Scientist: What surface of the target does this antibody Fv cover?

Colleague: It lies across the strands and neighboring helices and loops of a glyoxylase family protein from Flavobacteriaceae, where charged and nonpolar side chains mix. The structures and outcomes here are model predictions, untested by experiment.

Scientist: Here is the target: MIKRDTVMRVGRPTDHLEEITKMYVEGLGFEVIGGFDGHSNFSGRMVGHPKHHYHLEFTTHTNEKAGRAPSLENLLIFYVSNETEYKNAISRISNSGFKKVKSFNPYWEGGAQTFEDLDGYRVVINNGESPF

And the starting design: VH: QVQLQQSDAELVKPGASVKISCKASGYPYDIFQIHWVKQKPEQGLEWIGYIVNGIPLLKYNEKFKGKATLTADKSSSTAYMQLNSLTSEDSAVYFCKMGAVDYWGQGTTLTVSS VL: DIVMTQSQKFMSTSLGNRVSVTCKASQNVFNDLAWFQQKPGQSPKTLIYSASQRDSGVPDRFTGSGSGTDFTLTINNVQSEDLAEYFCQQYEEYPLTFGGGTKLEIK

Modelled complex:
């Protein structure tokens, strides 16, 4: 069973492993918590916070192209309700190579900003508390 | 079991340079983040900076820019810190650590003495 | 830089007692605070991360509390092996900064 404290990893493919890793470290304030090169034709970089309940893994394949995000709706959504934290998060992600974009889903236009990484995947920074 | 093995204690003269090593073993990944910390008995702990082993990503505490140079060798899973233009103020125990709050090395004592 | 202050540099207690070590940040660090134990002649060891989460293998008698700017490490039922120096560290922003330490002596 997936339990309340089970750690979640979010995997994302990329053709730009070092660049995407730097974007998320600088843009979201993550640490590089692990990585590998040349394992079964994959290389990977894990970013996140130590001992946290989630982290991201970016992977690249030696012989296969990852391509771009399959839609404008592949979102990571971060709820940053503290106003000072929100402004700092917006400033940080804006200065790390993410492009500010209009959300495809209008729901995220109010009280939130949407950013696109170099692979076309999107991050939403929401200035509210999680509804759950 | 993760271990960070640091190089042996150093006794050096003022004006010299020293290079302290930190070898990781037991970690399941070749790429990881190493922080460096200086400890003096009366001044406590100071963060020097970090380097990611295998990626050109690093950060220095402004106080240590020009004093410390962080490098790494991915193939040997070893991070290095070079300290330049040594003075008695650089006499301390230096630790490496993996991540901001994780594993600590055993420490390397540096004594700068005329 | 965020200044971390541990106002008591020395504390003395008896076995079985309860002690509290305090740490104050010069600005909001939320829950991005760790506590370390350093026994004489040893490297620091992580006790607490995220202000209140015990690291693996840390006895239940160690508890962390607080958020924002005011933090407390509480040691219940003090044991002889708790003779050490205790440091707080914030990791909200760079540079990472440490408290000055609190040395615990056991009578």
């Amino acid at each position: 069973m997936i339990k309340r404290d089970t750690v979640m990893r979010v995997g994302r493919p990329t053709d730009h492993l070092e660049e995407i890793t730097k974007m998320y470290v600088e843009g979201l304030g993550f640490e590089v918590i692990g990585g590998f090169d040349g394992h079964s034709n994959f290389s990977g970089r894990m970013v996140g916070h130590p001992k946290h309940h989630y982290h991201l893994e970016f992977t690249t394949h030696t012989n296969e192209k990852a391509g771009r995000a399959p839609s404008l709706e592949n979102l990571l959504i971060f709820y940053v309700s503290n106003e000072t934290e929100y402004k700092n998060a917006i400033s940080r992600i804006s200065n790390s190579g993410f492009k500010k974009v209009k959300s495809f889903n209008p729901y995220w236009e109010g009280g939130a900003q949407t950013f696109e990484d170099l692979d076309g995947y999107r991050v939403v920074i929401n200035n509210g508390e999680s509804p759950f | 079991q993760v271990q960070l093995q640091q190089s042996d204690a150093e006794l050096v003269k003022p004006g010299a340079s020293v290079k302290i090593s930190c070898k990781a073993s037991g970690y399941p990944y070749d790429i990881f983040q190493i922080h460096w910390v200086k400890q003096k008995p009366e001044q406590g702990l100071e963060w020097i900076g970090y380097i990611v082993n295998g990626i050109p990503l690093l950060k220095y505490n402004e106080k240590f820019k020009g004093k410390a140079t962080l490098t790494a060798d991915k193939s040997s899973s070893t991070a290095y810190m070079q300290l330049n233009s040594l003075t008695s103020e650089d006499s301390a125990v230096y630790f490496c650590k993996m991540g901001a709050v994780d594993y600590w090395g055993q420490g390397t004592t540096l004594t700068v003495s005329s | 830089d965020i200044v971390m202050t541990q106002s008591q540099k020395f504390m003395s207690t008896s076995l079985g007692n309860r002690v509290s070590v305090t740490c104050k940040a010069s600005q909001n660090v939320f829950n991005d605070l760790a506590w370390f134990q350093q026994k004489p002649g040893q490297s620091p060891k992580t006790l607490i991360y995220s202000a209140s989460q015990r690291d693996s293998g840390v006895p239940d008698r160690f508890t962390g509390s607080g958020s924002g700017t005011d933090f407390t490490l509480t040691i219940n039922n003090v044991q002889s092996e708790d003779l050490a120096e205790y440091f707080c560290q914030q990791y909200e922003e760079y540079p990472l900064t440490f408290g000055g330490g609190t040395k615990l002596e056991i009578k």

Colleague: Numbering runs sequentially along each chain. Binder residues carry VH or VL, and unprefixed residues are the target's.

Scientist: What does VH Gly99Leu, in CDR-H3, do?

Colleague: It is predicted to bind better and becomes the baseline. Glycine only grazes Glu31, whereas leucine rests against Glu31, Ile33 and Pro50. It probably fills space that glycine leaves empty, covering nonpolar surface.

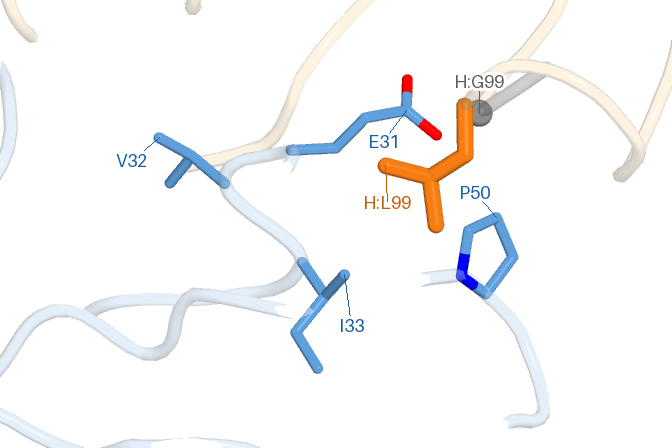
VH Gly99Leu beside Glu31, Ile33 and Pro50, with the old side chain gray, the new one orange and target residues blue. Each close-up shows one of several predicted models, with close polar atoms joined by dashes; the text follows the consensus of the predictions, so the two can differ.

Scientist: And VH Ile31Tyr + Val52Phe + Leu57Tyr + Ala100Ser, across the three heavy-chain CDRs?

Colleague: This variant is predicted to bind far worse, so the baseline stays. Beforehand, VH Ile31 lies against Gly35, Phe36 and Arg45, VH Val52 against Val32, and VH Leu57 against Lys22 and Val25, while the VH Ala100 backbone hydrogen-bonds to Glu31. The variant cannot be placed reliably on the target. Three new aromatic rings may crowd the interface, but no single substitution can be blamed.

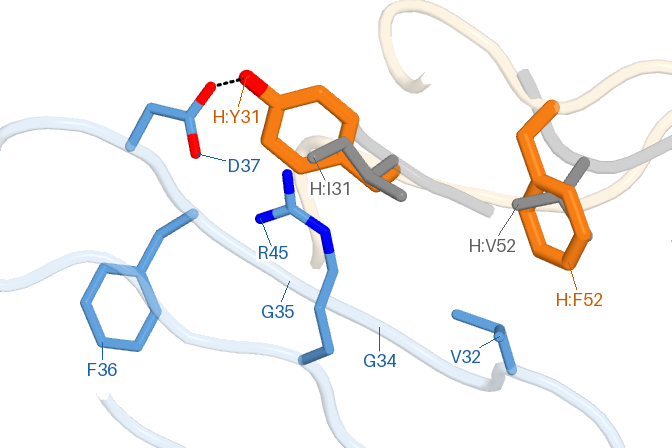
VH Ile31Tyr + Val52Phe with Val32, Gly35, Phe36 and Arg45.

Scientist: What about VH Tyr29Phe + Ile31Ala + Val101Ile with VL Phe30Asp, in CDR-L1?

Colleague: The combination is predicted to bind worse and is set aside. VH Phe29 keeps tyrosine's contacts with Gly34, Gly35 and Met46, and VH Ile101 still meets Pro50, but VH Ala31 falls short of Phe36. VL Asp30 replaces a ring lying on Asn82 and Glu85 with a negative charge near Glu85. VH Asp30 also nears the like-charged Asp37, and VH Asp102 loses its salt bridge to Lys51. These costs plausibly outweigh new hydrogen bonds to Val32 and Glu85.

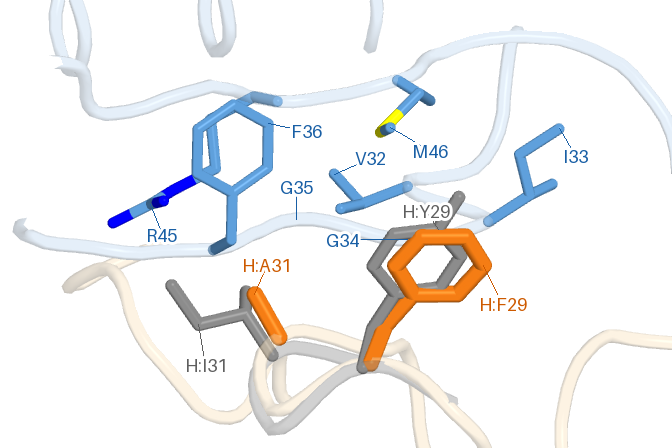
VH Tyr29Phe + Ile31Ala with Gly34, Gly35, Phe36, Arg45 and Met46.

Scientist: How does VH Tyr27Phe, in CDR-H1, fare?

Colleague: It is predicted to bind about the same, and tyrosine stays. Without the hydroxyl, the hydrogen bond to the Ile33 backbone goes, and the ring only brushes Ile33 and Gly34. VH Ile31 also loses touch with Phe36. Neither contact seems essential, perhaps because water can satisfy an exposed backbone.

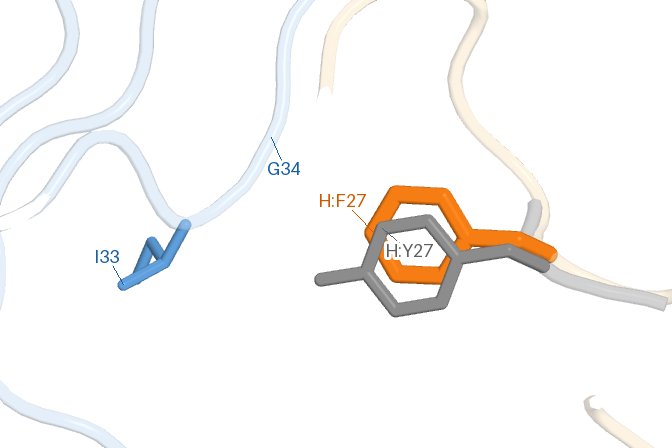
VH Tyr27Phe beside Ile33 and Gly34.

Scientist: What happens with VH Pro56Asp + Val101Ile, in CDR-H2 and CDR-H3?

Colleague: Together they are predicted to bind better, and both enter the baseline. Proline has no lasting contact, while aspartate makes a salt bridge and a backbone hydrogen bond with Lys22, on a helix. Isoleucine, one carbon larger than valine, keeps Pro50 and also reaches Lys51, whose side chain is largely hydrocarbon. Either could contribute.

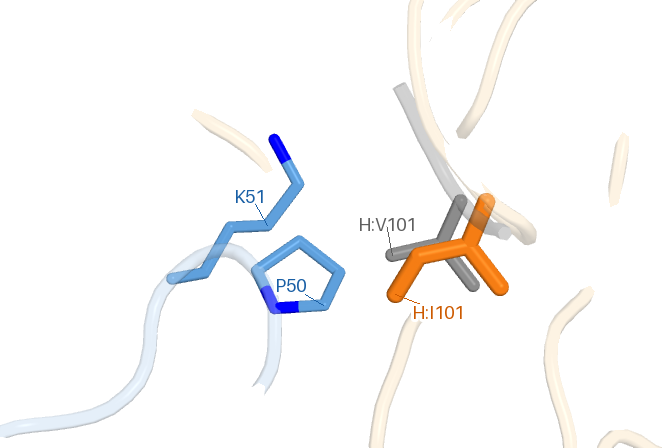
VH Val101Ile with Pro50 and Lys51.

Scientist: And VH Ile31Val + Tyr50Leu + Asp56Thr with VL Phe30Trp?

Colleague: Predicted binding is essentially unchanged, so none is kept. VH Val31 holds Gly35 and Arg45 but misses Phe36, and VH Leu50 loses tyrosine's faint contact with Val25. VH Thr56 gives up the salt bridge, yet keeps the backbone bond to Lys22 and adds hydrogen bonds to Glu18. VL Trp30 covers Asn82 and Glu85 as phenylalanine does, and VH Lys59 pairs with Glu26. Gains and losses may cancel.

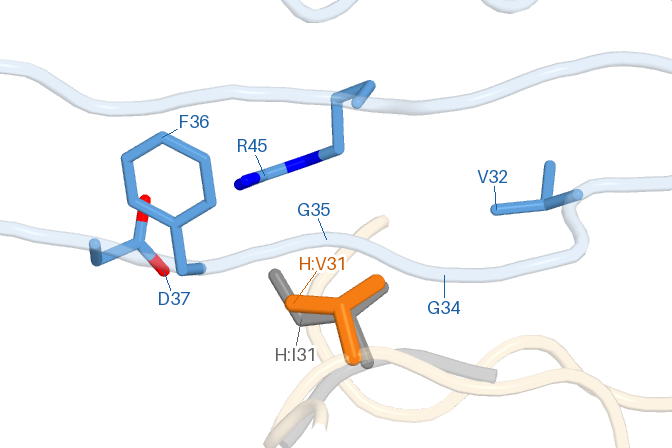
VH Ile31Val with Gly35, Phe36 and Arg45.

Scientist: What of VH Tyr29Met + Ile31Met, both in CDR-H1?

Colleague: That pair is predicted to bind far worse and is dropped. In the baseline, VH Tyr29 covers Gly34, Gly35 and Met46 and hydrogen-bonds to Arg9, while VH Ile31 bonds backbone to backbone with Gly35. With the methionines, no dependable binding arrangement emerges. Glycines leave a strand exposed for a flat ring to lie on, and flexible side chains may fit it less well, though the two effects cannot be separated.

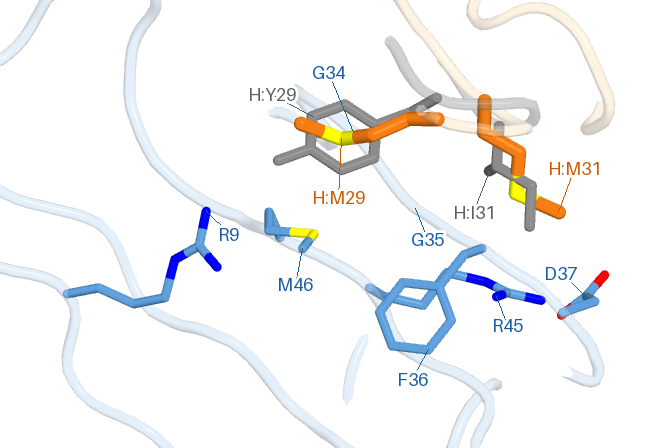
VH Tyr29Met + Ile31Met with Arg9, Gly34, Gly35, Phe36 and Met46.

Scientist: Suppose two positions revert, with VH Asp56Pro + Leu99Gly?

Colleague: The variant is predicted to bind worse, so aspartate and leucine remain. Proline loses both links to Lys22 and just skims Glu18, and glycine gives up the packing on Glu31, Ile33 and Pro50. VH Gln33 and VH His35 also lose their hydrogen bonds to Glu31, suggesting that leucine may help seat its neighbors.

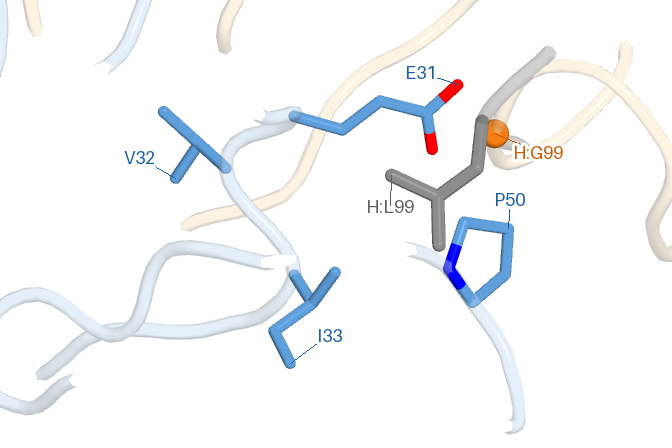
VH Leu99Gly with Glu31, Ile33 and Pro50.

Scientist: How about VH Leu57Trp with VL Phe30Leu?

Colleague: It is predicted to bind worse, and the baseline holds. Tryptophan adds Thr21 and Val32 to leucine's contacts with Lys22 and Val25. However, VH Ile55 leaves Glu18, VH Asp56 loses its backbone bond to Lys22, and VH Leu99 comes off Glu31. VL Leu30 keeps Glu85 but loses Asn82. The bulky ring may gain its contacts by displacing others, although the VL substitution could share the blame.

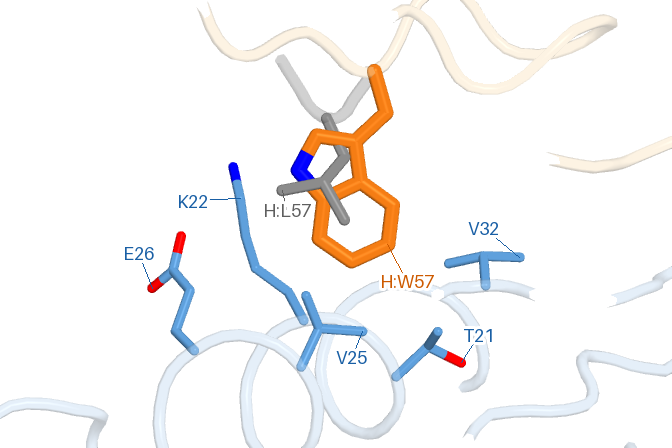
VH Leu57Trp with Thr21, Lys22, Val25 and Val32.

Scientist: What does VH Gly54Asn do in CDR-H2?

Colleague: Here the design is predicted to bind worse, so glycine stays. Glycine has no stable contact, and asparagine only grazes Glu18 and Asp37. The contacts don't explain the decline.

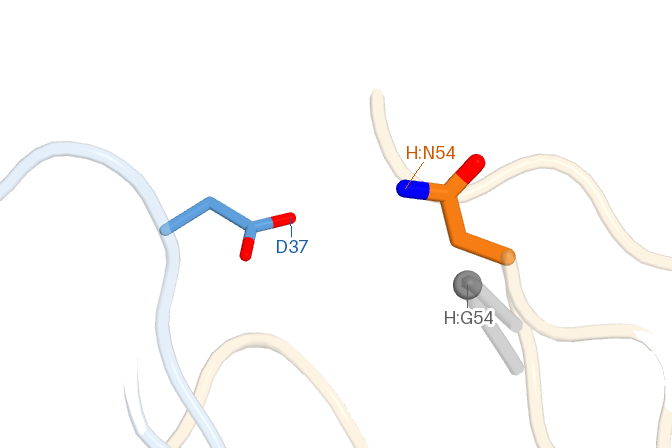
VH Gly54Asn and Asp37.

Scientist: And VH Asp56Asn?

Colleague: It is predicted to bind worse and is not adopted. Asparagine is about the size of aspartate but neutral, and both the salt bridge and the backbone bond to Lys22 disappear. Charge probably helps anchor this loop. Since the threonine variant keeps hydrogen bonds here and holds level, what matters may be staying attached to the helix.

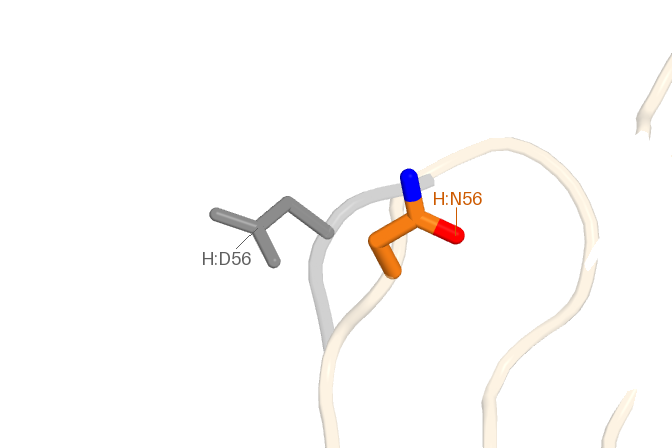
VH Asp56Asn with the old binder laid onto the new pose, and no target residue close enough to be drawn.

Scientist: What comes of VH Asp30Ser + Ile55Met, in CDR-H1 and CDR-H2?

Colleague: This variant is predicted to bind better and takes over as the baseline. Serine preserves the backbone hydrogen bond with Gly35 while removing a negative charge from the vicinity of Asp37. Methionine retains isoleucine's contacts with Glu18 and Arg45 and extends to Thr21. Less repulsion and longer reach are both plausible reasons.

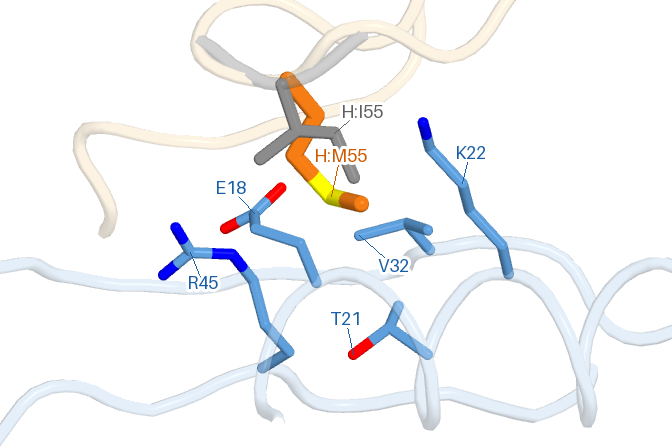
VH Ile55Met with Glu18, Thr21 and Arg45.

Scientist: And VH Met55Arg with VL Asn28Tyr, in CDR-L1?

Colleague: They are predicted to bind far worse, and neither is retained. Arginine forms a salt bridge with Glu18, but gives up methionine's packing and brings positive charge close to Arg45. VH Asp56 loses its backbone bond to Lys22, and VH Lys74 leaves Asp37. VL Tyr28 loses asparagine's light touch on Asn82. A site flanked by opposite charges probably suits a neutral residue, though arginine's effect is not isolated.

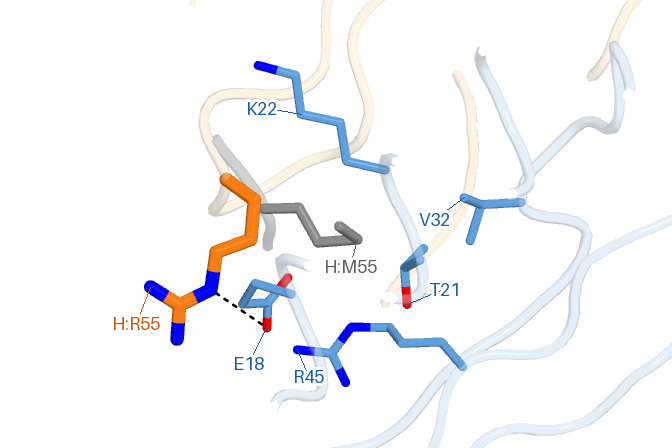
VH Met55Arg with Glu18, Thr21 and Arg45.

Scientist: What about VH Pro28Lys + Gly54Asn + Ala100Ser with VL Phe30Ser?

Colleague: The variant is predicted to bind better, and all four carry forward. VH Asn54 now hydrogen-bonds to Asp37, where glycine only brushes Arg45. VH Ser100 adds a side-chain hydrogen bond to the existing backbone bond with Glu31. VL Ser30 trades ring packing on Asn82 and Glu85 for a hydrogen bond to Glu85. Neither proline nor lysine at VH 28 makes steady contact. Neutral donors suit these carboxylates, but none earns individual credit. VH Gly54Asn and VH Ala100Ser also appear in poorer variants, so context may matter.

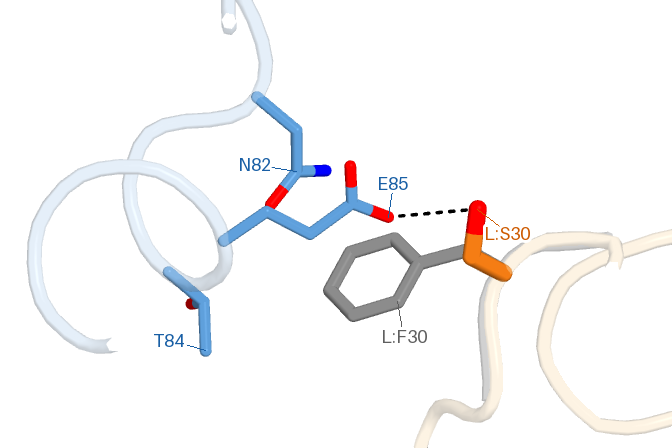
VL Phe30Ser with Asn82 and Glu85.

Scientist: Which design is best overall?

Colleague: That one, which is predicted to bind far better than the start, with a confidently modelled interface: VH: QVQLQQSDAELVKPGASVKISCKASGYKYSIFQIHWVKQKPEQGLEWIGYIVNNMDLLKYNEKFKGKATLTADKSSSTAYMQLNSLTSEDSAVYFCKMLSIDYWGQGTTLTVSS VL: DIVMTQSQKFMSTSLGNRVSVTCKASQNVSNDLAWFQQKPGQSPKTLIYSASQRDSGVPDRFTGSGSGTDFTLTINNVQSEDLAEYFCQQYEEYPLTFGGGTKLEIK

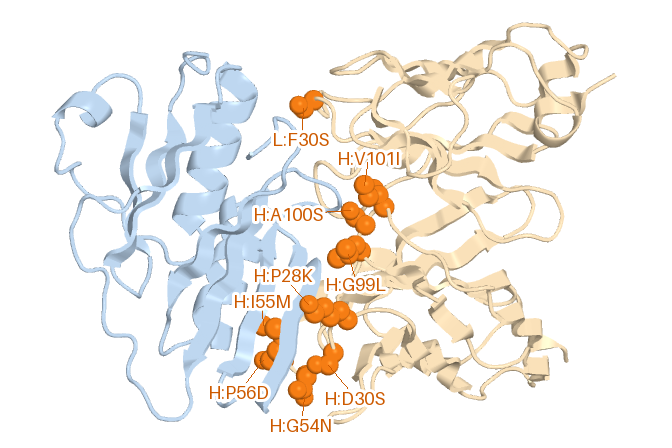
The final complex, with the target pale blue, the binder pale orange and side chains that differ from the start as orange spheres.

Scientist: So what does this target want from a binder?

Colleague: The predictions favor a close fit along the strand from Glu31 to Asp37. That means an aromatic ring at VH 29, a branched nonpolar residue at VH 31, and backbone bonds to Gly35. Leucine at VH 99, covering Ile33 and Pro50, has the clearest individual support. Around it, VH Gln33, VH His35 and VH Ser100 hydrogen-bond to Glu31.

They also favor neutral packing against the helix at VH 55 and VH 57, with VH Asp56 holding Lys22. VH Asp102 and VL Asp55 pair with Lys51, while small neutral donors meet Asp37 and Glu85.

The modelled results argue against negative charge beside Glu85, positive charge beside Arg45, several new rings at once, and methionines at both VH 29 and VH 31. Most of those warnings come from combined substitutions, so they remain inferences.